# Designing a minibinder against a DUF6314 protein

The target was a DUF6314 domain-containing protein from Rhodobacterales.

Target sequence: MPDLEEFVGDWTLTREIRDAYAGQNARFDGRACFSPGDGGLMYVERGVLCLPGQAPMTAERQYLWRQGPGGVEVFFNDGRFFHAIGPGDRPEAMHDCAPDRYHVRYDFAQWPRWTSVWQVSGPRKDYVMRSDFAPAG

Starting binder sequence: MTIGVSVSIPYDPYPLREDIREAVRALRRRLRAERLARTAPVVVEFRYDSGSTLTLRAPSLDALERYAR

This is the structural model for those sequences.
Amino acid sequence: MPDLEEFVGDWTLTREIRDAYAGQNARFDGRACFSPGDGGLMYVERGVLCLPGQAPMTAERQYLWRQGPGGVEVFFNDGRFFHAIGPGDRPEAMHDCAPDRYHVRYDFAQWPRWTSVWQVSGPRKDYVMRSDFAPAG
Amino acid sequence: MTIGVSVSIPYDPYPLREDIREAVRALRRRLRAERLARTAPVVVEFRYDSGSTLTLRAPSLDALERYAR
Repeated sequence: MPDLEEFVGDWTLTREIRDAYAGQNARFDGRACFSPGDGGLMYVERGVLCLPGQAPMTAERQYLWRQGPGGVEVFFNDGRFFHAIGPGDRPEAMHDCAPDRYHVRYDFAQWPRWTSVWQVSGPRKDYVMRSDFAPAG
Repeated sequence: MTIGVSVSIPYDPYPLREDIREAVRALRRRLRAERLARTAPVVVEFRYDSGSTLTLRAPSLDALERYAR
């Protein structure tokens, strides 16, 4: 896993969502930016979300990334803990939000290109979400 | 001025058409009640139970409504 400071800057971001619950795939294409703030890095992604048969939608998400004792800790924008990213090239984490299960795998082996894959299941959720990051410019 | 609304939706990586239609209804009520122009840019914050959010932006209420057509 890279040091937290190595994430600073702009990234191209492409995302594919395979949603078995809704029976459709979605794509997102845009940018992500890590910038110093709130005792860590503020993460903001913005881009275009595309679903079958619908007009493209401009969408945004935000997180906070902070260095913690066991790895990089990721928080929702309201400060609640989301998950932690441990050491190594392919760390994994869980986010326990009963009744749903959120599992993530990161892959940093091709840094500065990196990926995340979320597998999410629950009574009304069943999707896999892959995000591909590369340095912008 | 951007006109906004927040809508709680459970356990979805993106809003479904019905979620967007709910947001349009909420914005339409606000525009009428506050006598705001339908040409103003709009924003919808969808909040998940986990605390995660997804924000959609559109240049007008009509543009947001087209997302759900």

All structures and effects on binding described here were computed predictions, and none was measured.

## The binder's first loop

Consider p.Tyr11Phe with p.Ser50Arg, which greatly worsened predicted binding relative to the starting design, the first baseline. Binder Tyr11 had rested against target Lys125. In a shifted pose, Phe11 lay among target Phe76, Phe82 and Tyr102, and binder Arg50 leaned on target Phe76 and Arg80, which serine had only grazed. However, binder Pro13 left target Ile17 and Tyr127, and binder Tyr14 lost its hydrogen bond to target Asp19. The new aromatic packing apparently did not repay these losses.

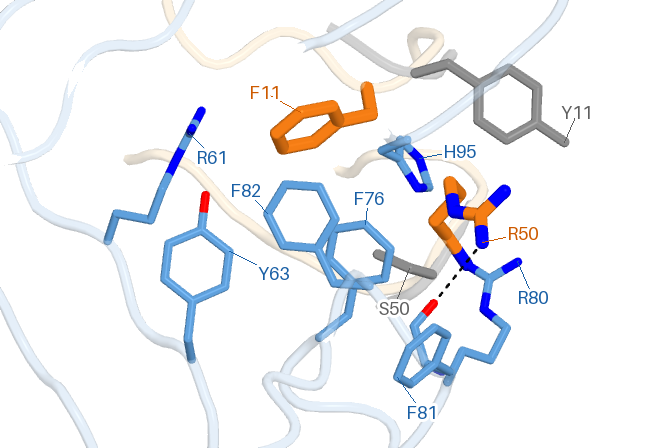
The p.Tyr11Phe and p.Ser50Arg edits near target Phe76, Arg80 and Phe82, with the old binder laid onto the new pose, old side chains gray, new ones orange and target residues blue. The close-ups each come from a single predicted structure, whose polar contacts are dashed; the description keeps to bonds found in a majority of the models.

I'd call p.Tyr14Gln, p.Arg17Thr and p.Thr55Ser together a heavy loser for predicted binding. Binder Tyr14 had packed against target Ile17 and Leu51 while hydrogen-bonding to target Asp19 and Gln24. Glutamine kept some packing but neither bond, suggesting that the site suited a ring tipped with a hydroxyl. Binder Thr17 bonded to target Gln54, replacing arginine's bond to the target Gly53 backbone, and binder Ser55 retained the backbone pairing with target Glu60.

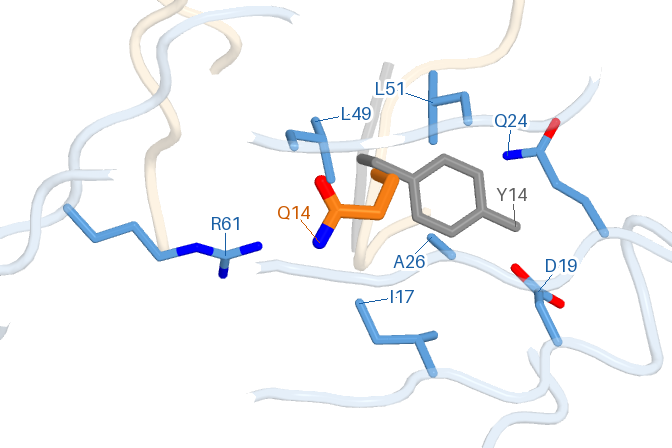
The p.Tyr14Gln edit beside target Ile17, Asp19, Gln24 and Leu51.

With p.Pro13Leu and p.Tyr14Val introduced, the binder's predicted affinity held roughly steady, and the baseline was retained. Binder Pro13 had packed against target Ile17 and Tyr127. As the pose moved, Leu13 reached a hydrophobic pocket including target Tyr102, Trp118, Val120 and Met129, and its backbone bonded to target Tyr127. Binder Val14 touched target Ile17 and Met129 but lacked tyrosine's hydrogen bonds. A gain at one position may have cancelled a loss at the other.

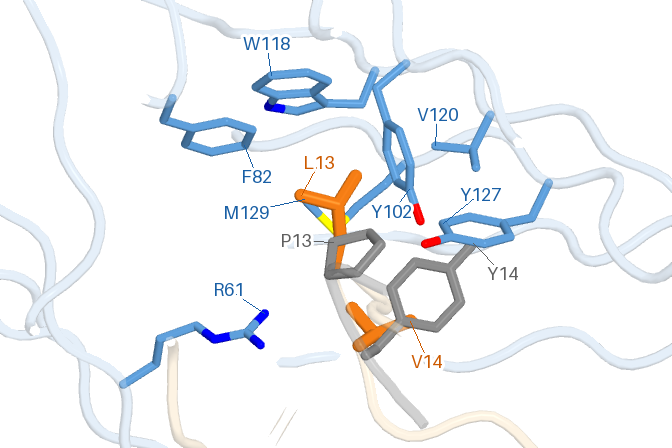
The p.Pro13Leu and p.Tyr14Val edits near target Tyr102, Trp118, Tyr127 and Met129, with the old binder laid onto the new pose.

Consider p.Pro13Gly, p.Leu16Met, p.Leu54Tyr and p.Arg69Met, which together sharply weakened predicted binding. The variant could not be placed reliably, so its contacts were unknown. Glycine removed the binder's Pro13 ring and probably loosened the loop, while tyrosine may have crowded the spot where binder Leu54 met target Ala59 and Arg61. Binder Leu16 and Arg69 had made little contact.

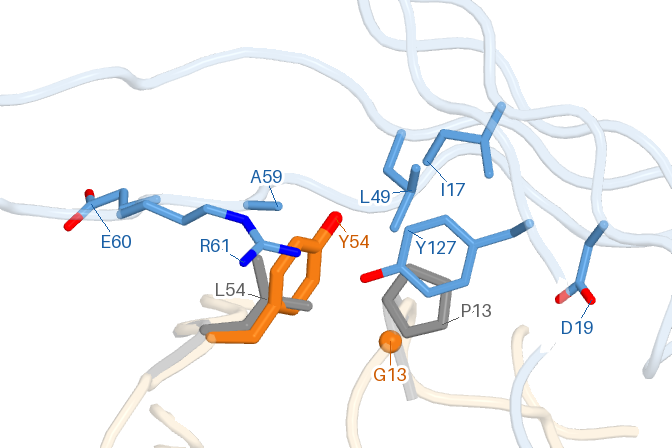
The p.Pro13Gly and p.Leu54Tyr edits near target Ile17, Ala59, Arg61 and Tyr127, with the variant laid onto the earlier pose.

## Helix 2 and the binder's loops

I'd call p.Ser50Arg with p.Tyr67Trp a loser for predicted binding. In binder helix 2, Tyr67 had covered target Ala55, Pro56 and Met57. The larger tryptophan lay against target Leu49, Cys50, Leu51 and Met57, a reasonable hydrophobic match, while binder Arg50 merely brushed target Asp78. The pose shifted, again pulling binder Pro13 off target Ile17 and Tyr127 and breaking the bond from binder Tyr14 to target Asp19, which may explain the decline.

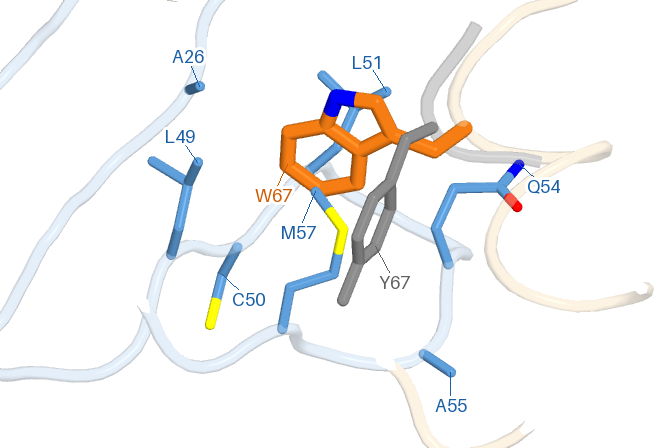
The p.Tyr67Trp edit beside target Leu49, Cys50, Leu51 and Met57, with the old binder laid onto the new pose.

With p.Tyr14Arg, p.Leu16Phe and p.Ile20Arg introduced, predicted affinity fell steeply, and no dependable pose emerged. Binder Leu16 and Ile20 had hardly reached the target, whereas binder Tyr14 had been well engaged. Exchanging its ring for a flexible, charged chain beside target Ile17 and Leu51 was a plausible cause, though not an isolated one.

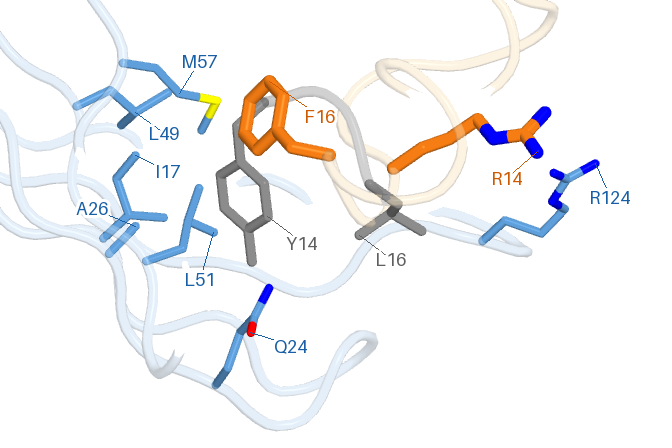
The p.Tyr14Arg and p.Leu16Phe edits near target Ile17, Gln24 and Leu51, with the variant laid onto the earlier pose.

Consider p.Asp49His, p.Arg57Lys, p.Tyr67Ala and p.Arg69Lys, which left modelled binding far weaker. Binder Ala67 still touched target Met57 but no longer covered target Ala55 and Pro56, so lost hydrophobic surface probably contributed. Binder Lys57 preserved arginine's salt bridge to target Glu60 but gave up its packing on target Thr58. Binder His49 gained a contact with target Cys97, and binder Lys69 made no lasting contact.

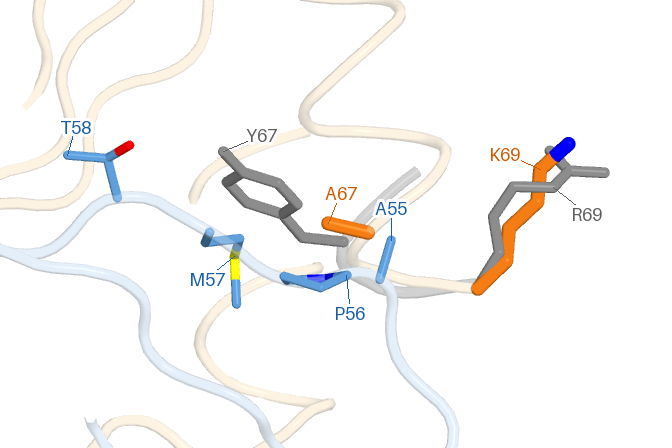
The p.Tyr67Ala and p.Arg69Lys edits near target Ala55, Pro56 and Met57.

## The first loop and strand 3

I'd call p.Pro13Leu with p.Ser52Gly a winner for predicted binding, and this variant became the baseline. In a shifted pose, binder Leu13 reached beyond proline's contacts to target Tyr102, Trp118 and Met129, and its backbone bonded to target Arg61 and Tyr127. Binder Gly52 traded serine's packing on target Phe76 for a backbone bond to target Asp78. Binder Tyr11 also gained target Phe76 and Phe82 as neighbours. Unlike the earlier Leu13 variant, this one kept binder Tyr14, which may have let the pocket filling pay off, although Gly52 could share the credit.

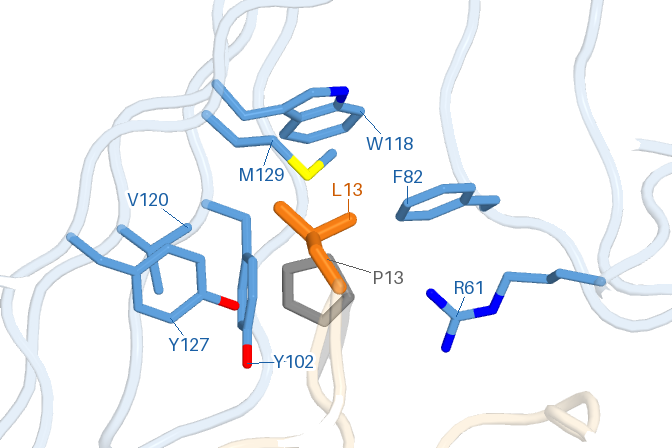
The p.Pro13Leu edit among target Tyr102, Trp118, Tyr127 and Met129, with the old binder laid onto the new pose.

With p.Pro15Leu and p.Leu56His introduced, predicted affinity dropped far below the new baseline. Binder Leu56, on strand 3, had packed against target Met57 and Ala59, and the more polar histidine kept only Met57. At binder position 15, leucine touched target Met57 where proline had touched target Leu49. Binder Tyr11 also lost a hydrogen bond to target Tyr63. Poorer strand packing and a looser loop were both possible causes.

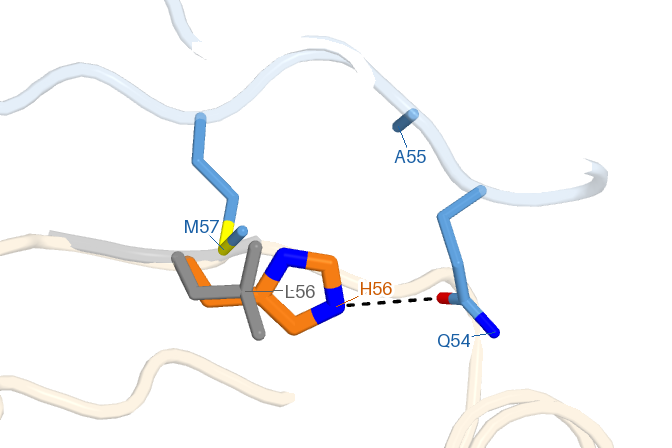
The p.Leu56His edit near target Ala55 and Met57, with the old binder laid onto the new pose.

## The surface around target Phe76 and Cys97

Consider p.Tyr11Phe, p.Ser50Arg, p.Arg66Gly and p.Tyr67Trp, which together improved predicted binding and were carried forward as the baseline. Binder Phe11 gave up tyrosine's bond to target Tyr63 but added target His95 and Cys97 to its packing partners. Binder Arg50 reached further than serine, donating hydrogen bonds to the backbone of target Asp96 and Ala98. Binder Trp67 extended tyrosine's coverage of target Leu51 and Met57 to Leu49, Cys50 and Gln54, and bonded to the target Ala55 backbone. Binder position 66 remained peripheral.

The edits at binder positions 11, 50 and 67 had all appeared in losing variants of the starting design. Perhaps Leu13 and Gly52 now supported a pose that suited them, though an effect of Gly66 could not be excluded.

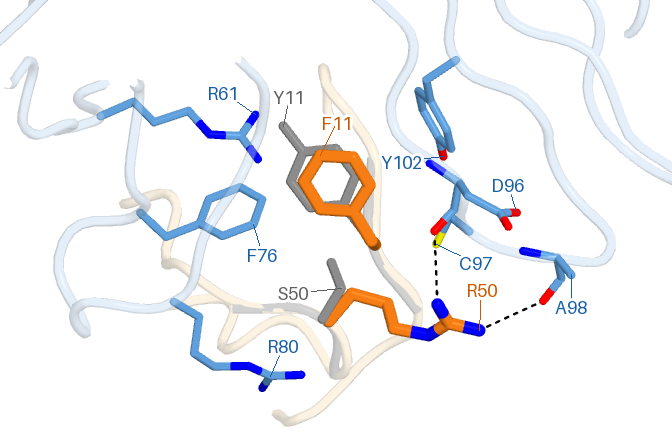
The p.Tyr11Phe and p.Ser50Arg edits beside target Phe76, Asp96, Cys97, Ala98 and Tyr102.

I'd call p.Phe11Val with p.Arg50Trp a severe loser for predicted binding. Binder Val11 kept its backbone bonds but was too short to reach target Phe76, Phe82 and His95. Binder Trp50 covered Phe76 and His95 instead and bonded to target Arg80 through its backbone, but lacked arginine's bonds to target Asp96 and Ala98. A ring supplied from the other loop seemed a poor substitute.

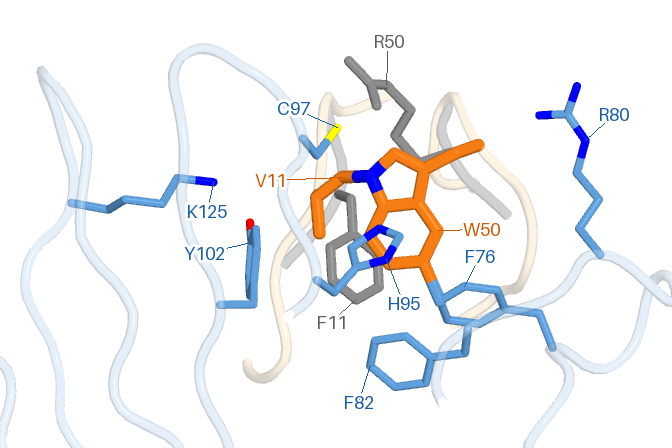
The p.Phe11Val and p.Arg50Trp edits near target Phe76, Phe82, His95 and Cys97.

With p.Arg50Tyr, p.Gly51Tyr and p.Gly66Asn introduced, computed affinity fell a long way. Binder Tyr50 only skimmed target Asp78, forfeiting arginine's hydrogen bonds. Binder Tyr51 packed against target Arg80, but the backbone bond from binder Asp49 to that residue disappeared. Adjacent bulky rings, one replacing a flexible glycine, may have distorted the turn. Binder Asn66, like glycine, scarcely met target Gln54.

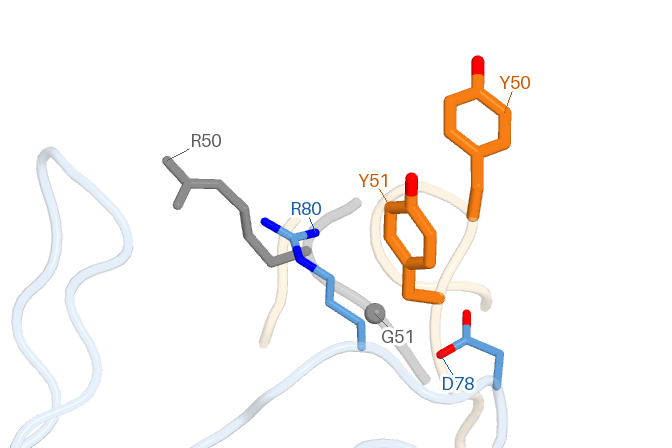
The p.Arg50Tyr and p.Gly51Tyr edits near target Asp78 and Arg80, with the old binder laid onto the new pose.

## Strand 3 and its surroundings

Consider p.Arg17Met, p.Ile20Val, p.Leu54Ile and p.Leu56Asp, which greatly reduced predicted binding. Binder Asp56 placed a charge against hydrophobic target Met57, probably at a cost, and lost leucine's contact with target Ala59. At binder position 54, isoleucine met target Met57 and Ala59 where leucine had met target Arg61. Binder positions 17 and 20 were marginal before and after. The pose also moved, drawing binder Phe11 away from target His95 and Cys97.

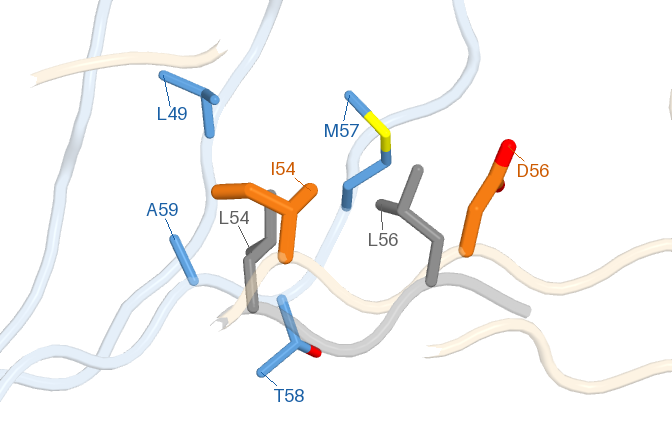
The p.Leu54Ile and p.Leu56Asp edits near target Met57 and Ala59, with the old binder laid onto the new pose.

I'd call p.Arg50Lys, p.Leu54Val and p.Leu56Glu a losing combination for predicted binding. Binder Lys50 kept the positive charge but not the bonds to target Asp96 and Ala98, suggesting that arginine's reach and forked tip mattered. The shorter binder Val54 lost target Arg61, and charged binder Glu56 only brushed target Met57. Binder Leu64 lost its packing on that methionine too.

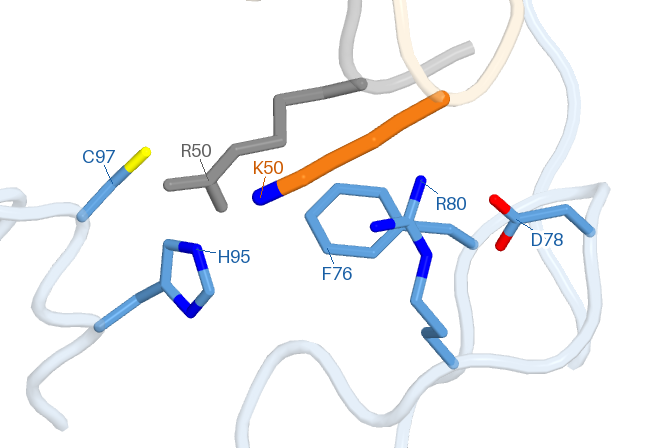
The p.Arg50Lys edit near target Phe76, Arg80 and Cys97, with the old binder laid onto the new pose.

With p.Phe11Glu, p.Tyr14Ala, p.Tyr48Lys and p.Arg50Trp introduced, predicted affinity fell. Binder Glu11 brought a charge into an aromatic site and lost target Phe82 and His95. Binder Ala14 touched only target Ile17, with no bond to target Asp19. Binder Tyr48 had packed on target Arg61, whereas lysine set a like charge beside it. Binder Trp50 kept target Cys97 but not arginine's hydrogen bonds. Any of these could have contributed.

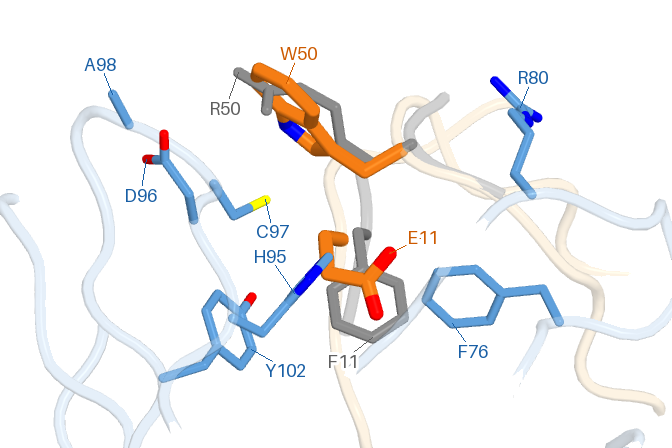
The p.Phe11Glu and p.Arg50Trp edits near target Phe76, His95, Cys97 and Tyr102.

Consider p.Ala37Pro, p.Pro59Arg and p.Leu61Phe, which strengthened predicted binding and were kept. Binder positions 37 and 61 made no persistent target contact before or after, and binder Arg59 grazed target Ala55 much as proline had grazed target Pro56. The contacts did not explain the gain.

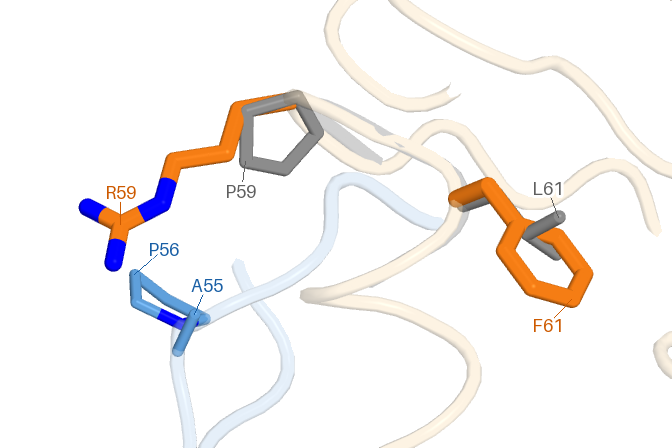
The p.Pro59Arg and p.Leu61Phe edits near target Ala55 and Pro56.

## What the target wanted

That last variant was the best overall, with a confidently modelled interface and far better predicted binding than the start. It carried p.Tyr11Phe, p.Pro13Leu, p.Ala37Pro, p.Ser50Arg, p.Ser52Gly, p.Pro59Arg, p.Leu61Phe, p.Arg66Gly and p.Tyr67Trp.

Final binder sequence: MTIGVSVSIPFDLYPLREDIREAVRALRRRLRAERLPRTAPVVVEFRYDRGGTLTLRARSFDALEGWAR

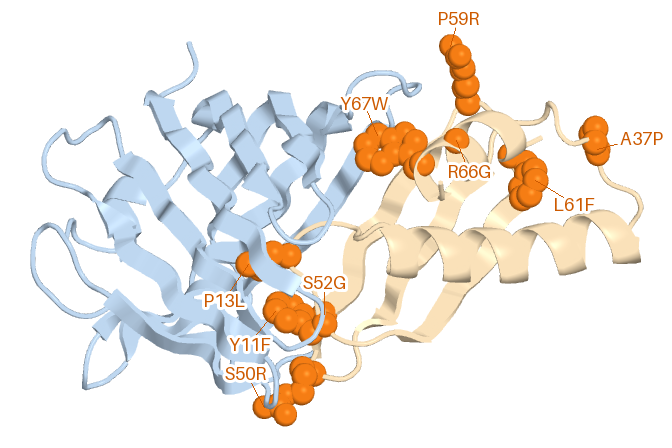
The whole final complex, with the target pale blue, the binder pale orange and side chains that differ from the start as orange spheres.

In the binder's first loop, the predictions favored an aromatic ring at position 11 against target Phe76, Phe82 and Tyr102, leucine at 13 against target Trp118 and Met129, and tyrosine at 14 bonding to target Asp19 and Gln24. Along binder strand 3, they favored glycine at 52, leucines at 54 and 56, and backbone pairing of positions 55 and 57 with target Glu60 and Thr58. Once Leu13 and Gly52 were present, they also favored binder Arg50 reaching the target Asp96 backbone and binder Trp67 covering target Leu49, Leu51 and Met57.

The predictions argued against small or charged residues at binder positions 11 and 14, polar or charged ones at 56, replacements for an engaged Arg50, and alanine at 67. Because every variant combined edits, these preferences were inferences about side chains working together in a particular pose.